Ranking minibinder variants against a Lactobacillaceae DUF302 protein

The surface covered by this 79-residue minibinder was a mostly helical, lysine-rich face of a DUF302 domain-containing protein from Lactobacillaceae. The binder met it with beta strands and loops. All structures here were predicted, and the binding outcomes were computed from them rather than measured.

Target sequence: MEHVIVNSNIDTVEKKVVDFIHGKGFKVFDNIDQKAEASNVGLEIPETRLIIFGNPKVGTLLMQENDDITFELPIKVLLIAKDEQTELIYRNPYDFPGNDQLKDRGKKIIEKMHHMYQEMIEAAK

Starting binder, the first working design: NAKEKLIENGLDQFIDDVESLADDEGGYFFEGENEDGDTLVLLVFLDGESEDDVYYDVMYWKKDNLDDVQYFDMYKEKQ

Computed backbone of the complex, before any changes:
């Protein structure tokens, strides 16, 4: 798992991440408020948001090549509040199980996903 | 520009498809036959923008050959 700290509060980082996703022509499928879920059962955690995103047109091309990668999709990024900072956590696309089964098409899509995450981190700063 | 890059790569059949993309559209794929009768697939990623232009990364391959994928960048003016 990749871990990055940025010097902005979670609401600011979330907005920058969502704007970045939309700027790539991708969709946010879900944004899960884990702190709200914890509070519903009487437990507490820091602000924790799981953003699930992607593009089905691209993701389906990976799914056609390997079943284990299908389990990793749609891709996601986790945001955790750390005082006045935010931690971003994601799985490096090069670490997806099943990458060794990909054809050149799938391997190139993995490379582009990795570069996309690097750009997302820069946009969130 | 996009039209010139498509022609350079033997992808003339996709010119109208690419010209029809809205400025915020990316992650689209198109299928078309070239002059040799090969079925090609074109995948267009939205890569970013400037004040005047939209930038794309492009992948293309023969439909039945996923192990020989070609790549290039292109741009077109915002509409």
């Amino acid at each position: 798992m990749e871990h990055v700290i940025v010097n902005s509060n979670i609401d600011t980082v979330e907005k920058k991440v969502v704007d970045f996703i939309h700027g790539k022509g991708f969709k946010v499928f879900d944004n899960i408020d884990q702190k709200a879920e914890a509070s519903n059962v009487g437990l507490e955690i820091p602000e924790t948001r799981l953003i699930i995103f992607g593009n089905p047109k691209v993701g389906t091309l990976l799914m056609q090549e390997n079943d284990d990668i299908t389990f990793e999709l749609p891709i996601k990024v986790l945001l955790i509040a750390k005082d006045e900072q935010t931690e971003l956590i994601y799985r490096n696309p090069y670490d997806f199980p099943g990458n060794d089964q990909l054809k050149d098409r799938g391997k190139k899509i993995i490379e582009k996903m990795h570069h996309m995450y690097q750009e997302m981190i820069e946009a969130a700063k | 520009n996009a039209k010139e890059k498509l022609i350079e790569n033997g992808l003339d059949q996709f010119i109208d498809d690419v010209e029809s993309l809205a400025d915020d559209e990316g992650g689209y794929f198109f299928e078309g036959e070239n002059e040799d009768g090969d079925t090609l697939v074109l995948l267009v990623f939205l890569d970013g923008e400037s004040e005047d232009d939209v930038y794309y990364d492009v992948m293309y391959w023969k439909k039945d050959n996923l192990d020989d994928v070609q790549y290039f960048d292109m741009y077109k003016e915002k509409q």

The loop mutation L66N was predicted to impair binding. Leu66 had rested against the target's Glu65, Lys103 and Arg105, its backbone hydrogen bonded to those of Asp104 and Arg105. The variant could not be placed reliably, but a small polar amide was probably a poor substitute for leucine's nonpolar surface.

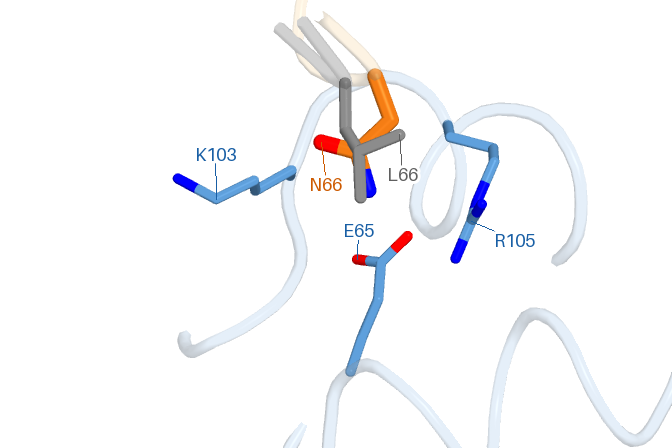
L66N, with the old side chain gray, the new one orange, and target Glu65, Lys103 and Arg105 blue. Here and below, any dashes link polar atoms that lie close in one sampled model; the text follows the consensus of the predictions, so the two can differ.

Combining G26Y, W61F and L66P gave a large predicted loss. In the working design, the loop backbone at Gly26 bonded to target Asn55, and Trp61 in strand 3 lay against target Arg105. Proline may have disturbed the backbone pairing at position 66, though without a dependable model no single mutation could be blamed.

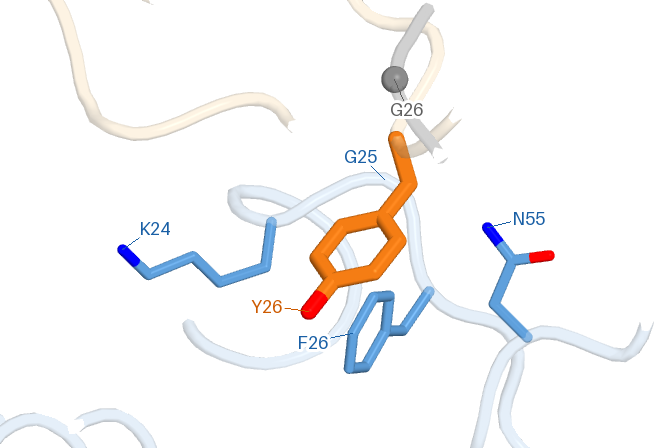
G26Y overlaid on the earlier pose, near target Lys24, Gly25, Phe26 and Asn55.

D57E, in strand 3, was predicted to be neutral. Either acid formed a salt bridge with target Lys112, suggesting that the extra length was tolerated, although contacts with target Lys24 and Lys108 dropped out elsewhere. Asp57 stayed.

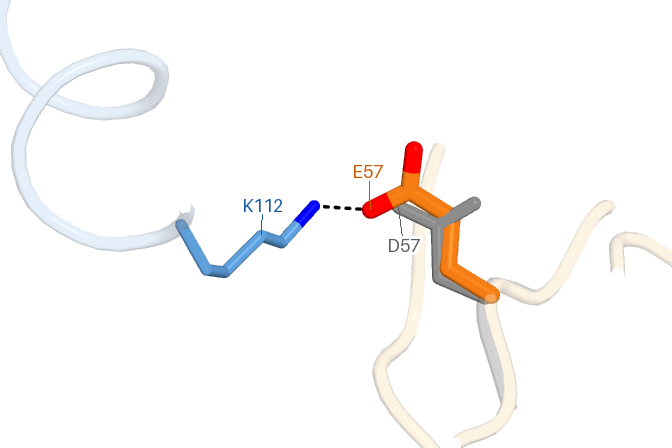
D57E beside target Lys112.

With Y71E in strand 4, the binder ranked far higher. Tyr71 had simply leaned on target Lys108. Glutamate kept that contact and added a salt bridge to target Lys112, which apparently outweighed the nearby negative charge of target Glu111. The binder's Val69 also gained contact with Lys108, and its Leu43 with target Ile109, while its Tyr28 lost a hydrogen bond to target Lys57. This became the working design.

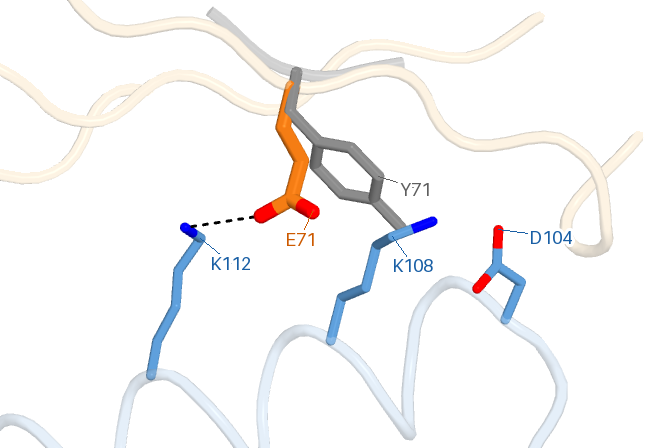
Y71E with target Asp104, Lys108 and Lys112.

Y28A, in strand 1, left the ranking about where it was and was not kept. Tyrosine and alanine each only grazed target Lys57, so the ring seemed to contribute little. A new salt bridge from binder Glu25 to that lysine may have offset contacts lost elsewhere.

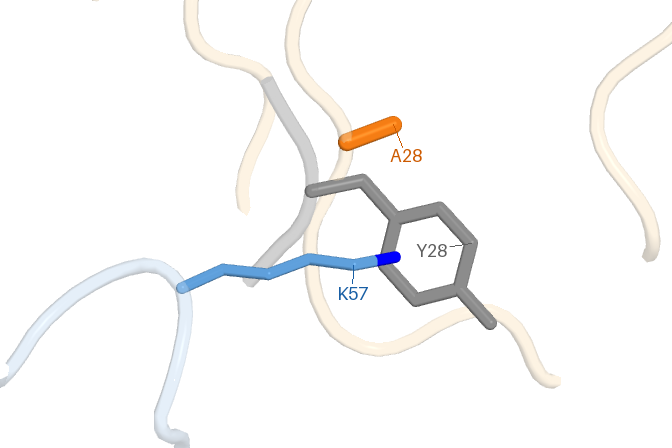
Y28A beside target Lys57.

A variant carrying G26D, Y28E and V69H was a far poorer predicted binder. The loop residue Val69 had nestled against target Asp104, Arg105 and Lys108, with backbone hydrogen bonds to Asp104 and Lys108. Histidine might have fitted badly there, or the loop at target Asn55 might have needed glycine's flexibility. The modelled complex was too uncertain to tell.

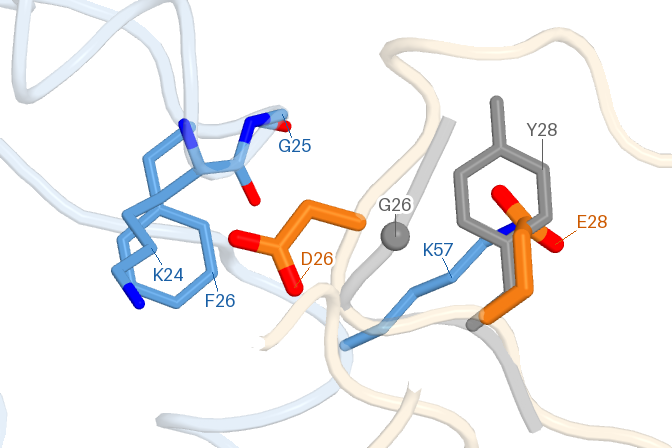
G26D and Y28E overlaid on the earlier pose, near target Lys24, Gly25, Phe26 and Lys57.

F45Y, L46F and V69P together ranked far lower. In strand 2, Tyr45 hydrogen bonded to target Lys112 but left target Val58, while Phe46 spread over target Gly23, Lys24 and Gly25 and lost the backbone bond to Lys24. Pro69, which has no amide hydrogen, made neither of valine's backbone bonds. The missing backbone bonds plausibly contributed, though the mutations were not separated here.

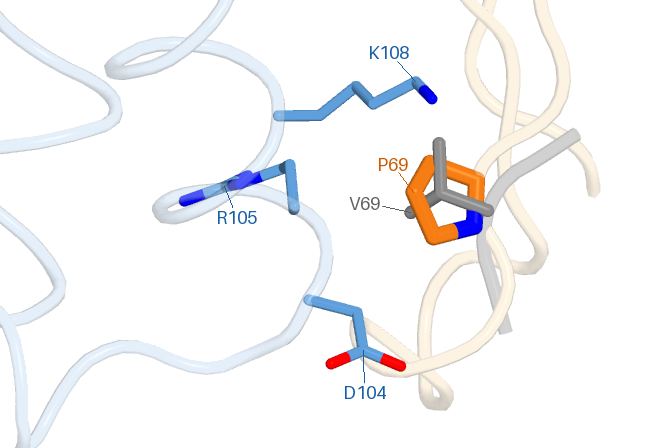
V69P with target Asp104, Arg105 and Lys108.

On its own, V69M was predicted to be strongly deleterious. No trustworthy placement emerged to show new contacts. The likely reading was that the space beside target Asp104, Arg105 and Lys108 suited compact, branched valine better than a long, flexible chain.

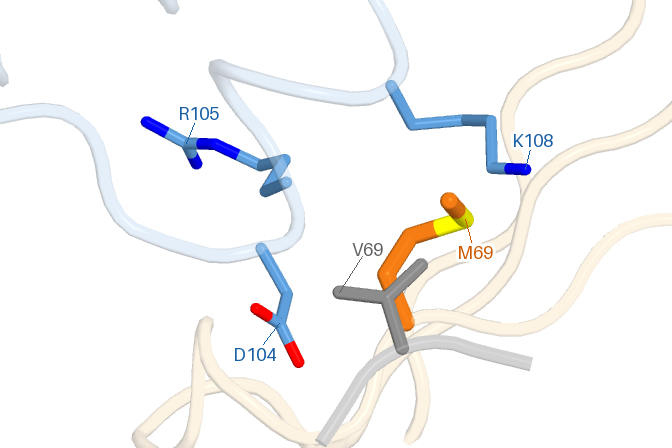
V69M with target Asp104, Arg105 and Lys108.

Y28E alone produced a predicted gain and joined the working design. Where tyrosine had hardly reached target Lys57, glutamate lay along it and formed a salt bridge. Since alanine had been neutral, the benefit probably came from adding the charge rather than removing the ring. This also pointed to G26D, V69H or both as the trouble in the earlier combination.

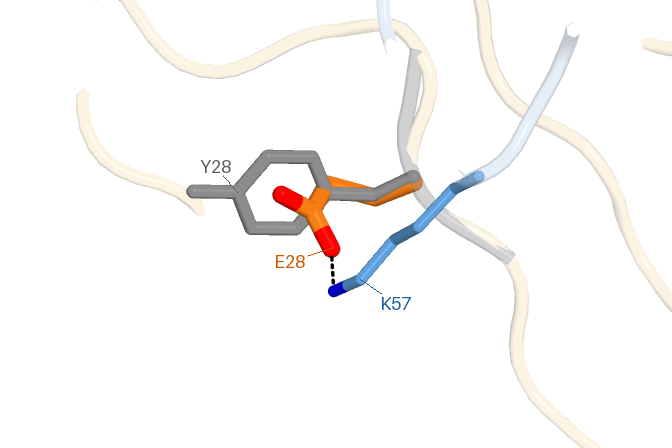
Y28E beside target Lys57.

Reversing a loop charge with D67K was predicted to impair binding. Asp67 had made a salt bridge with target Lys103 and a hydrogen bond to the backbone of target Asp104. Lysine still touched Lys103 but gave up both interactions, presumably replacing attraction with repulsion.

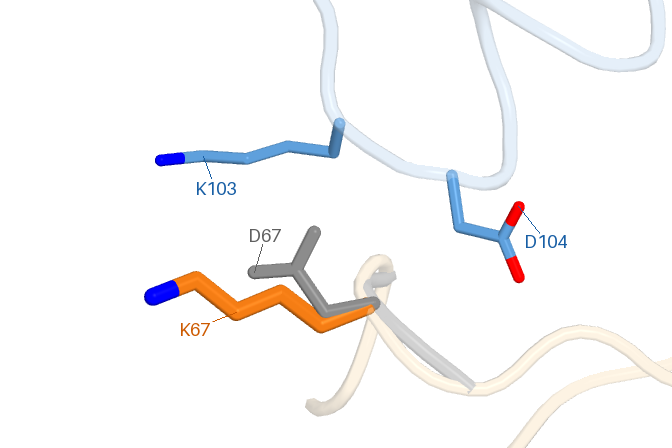
D67K with target Lys103 and Asp104.

The strand 2 mutation L43F ranked lower. Leucine had contacted target Leu61 and Ile109, whereas the ring lay against Lys57, Val58 and Leu61 and missed Ile109. Backbone bonds from binder Gly26 and Gly27 to target Asn55 also disappeared, as though the added bulk had shifted that part of the binder.

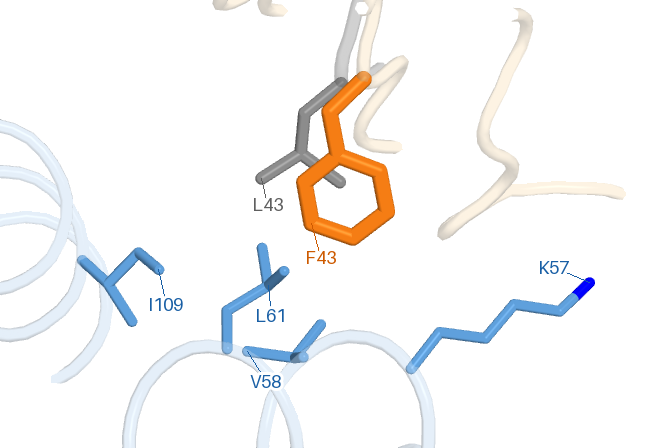
L43F among target Lys57, Val58, Leu61 and Ile109.

Tried by itself, F45Y gave a predicted loss. Both rings sat against target Val58 and Lys112, and only the contact between binder Leu43 and target Ile109 went missing. A hydroxyl may have been unwelcome in this partly nonpolar spot, but the contacts explained little.

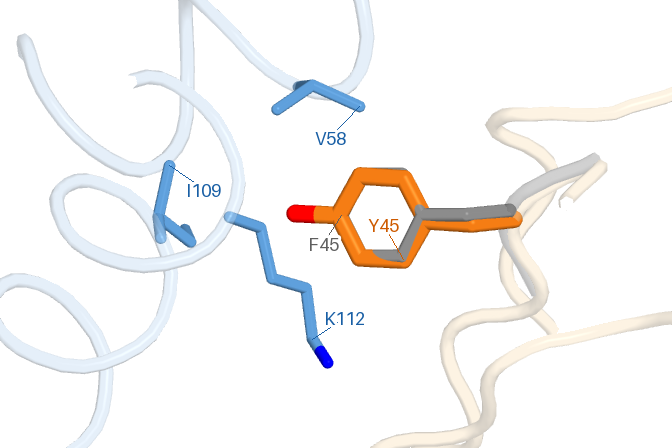
F45Y with target Val58, Ile109 and Lys112.

The combination of F29L, D47E and L66W was predicted to improve binding, and all three were carried forward. Leu29 in strand 1 still touched target Lys57 and Leu61. Glu47 in strand 2 kept the backbone bond to target Lys24 and stayed near the like-charged target Glu119. Trp66 preserved leucine's contacts and extended to target Gln64 and Glu65. Elsewhere, binder Leu46 gained a backbone bond to Lys24, and binder Glu28 lost its packing against Lys57 but kept the salt bridge. Tryptophan's broader surface was a plausible source of the gain, though no variant isolated it.

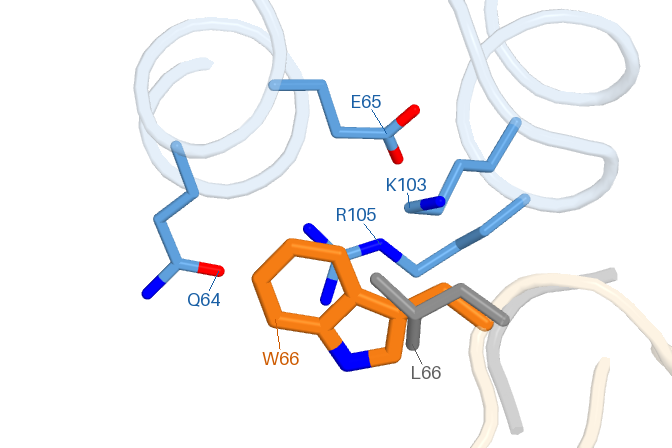
L66W with target Gln64, Glu65, Lys103 and Arg105.

Next, L29I, L43F and D57L made a far poorer predicted binder. Ile29 kept the same partners, Phe43 again lost target Ile109, and Leu57 touched target Lys112 with no charge to pair with it. Backbone bonds to target Lys24 and Lys108 were lost too. L43F had already ranked lower alone, and removing the salt bridge may have deepened the drop.

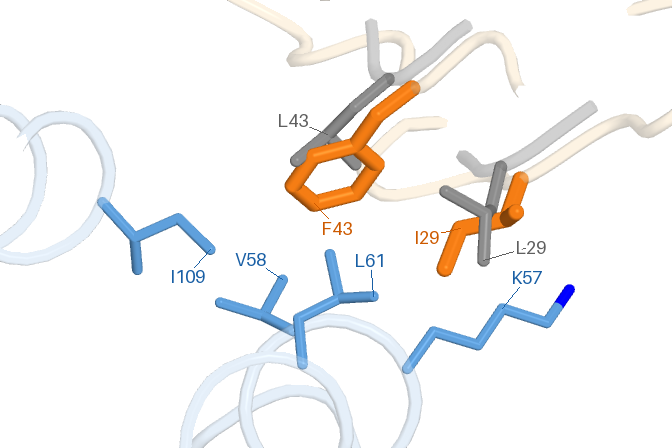
L29I and L43F among target Lys57, Val58, Leu61 and Ile109.

L46W was predicted to be deleterious. Tryptophan retained the backbone bond to target Lys24 but not leucine's packing against it. Binder Glu47 traded its own backbone bond to that lysine for a salt bridge, and contacts with target Asn55 and Ile109 were lost, suggesting that the large ring altered how the binder sat.

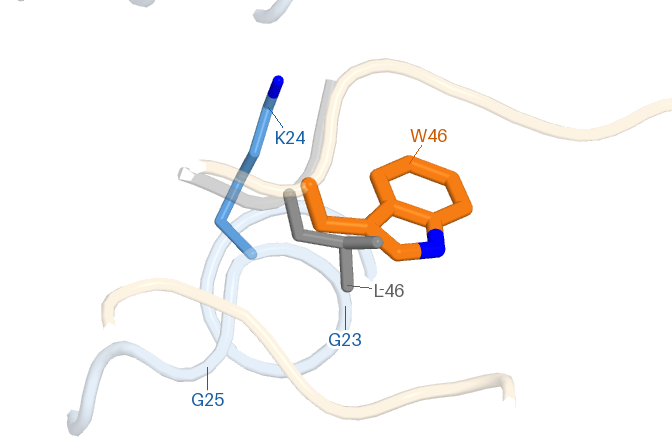
L46W beside target Gly23, Lys24 and Gly25.

M59S, in strand 3, brought a large predicted loss. Methionine had stretched across target Arg105, Lys108, Ile109 and Lys112, while serine offered only a hydrogen bond to Lys112. Lysine and arginine have long hydrocarbon stems, and covering these along with the isoleucine was probably worth much more than that polar contact.

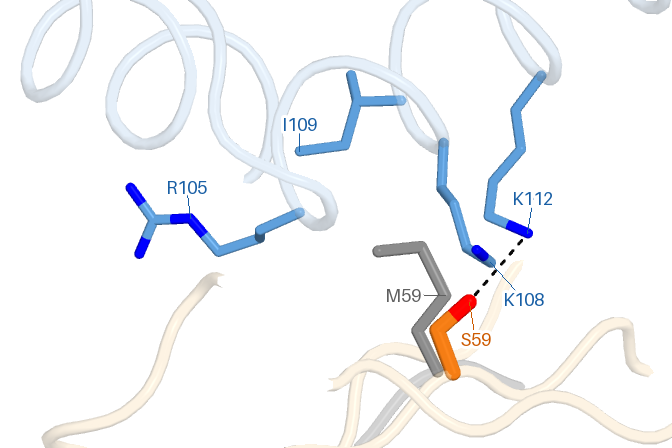
M59S with target Arg105, Lys108, Ile109 and Lys112.

The best design overall carried Y28E, F29L, D47E, L66W and Y71E. It ranked far higher than the start, and its interface was predicted with confidence.

Final sequence: NAKEKLIENGLDQFIDDVESLADDEGGELFEGENEDGDTLVLLVFLEGESEDDVYYDVMYWKKDNWDDVQEFDMYKEKQ

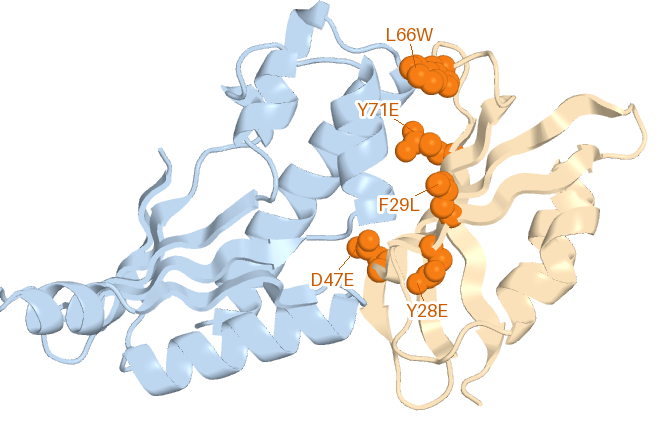
The final complex, with the target pale blue, the binder pale orange and the side chains that differ from the start as orange spheres.

For this target, the predictions favored acidic side chains within reach of its lysines: binder Glu28 at Lys57, Asp67 at Lys103, and both Glu71 and an acid at position 57 at Lys112. They also favored well-fitted nonpolar side chains on the binder, namely Leu43, Phe45, Leu46, Met59 and Val69, plus a large hydrophobic residue at position 66. Backbone hydrogen bonds to target Lys24, Asn55, Asp104, Arg105 and Lys108 completed the modelled interface.

The changes to avoid, by the same predictions, were bulkier side chains at binder positions 43, 46 and 69, a hydroxyl on the ring at 45, small polar residues at 59 or 66, and a positive charge at 67. Replacing Gly26 or putting proline at 66 or 69 also looked risky, although those mutations were tried only in combination.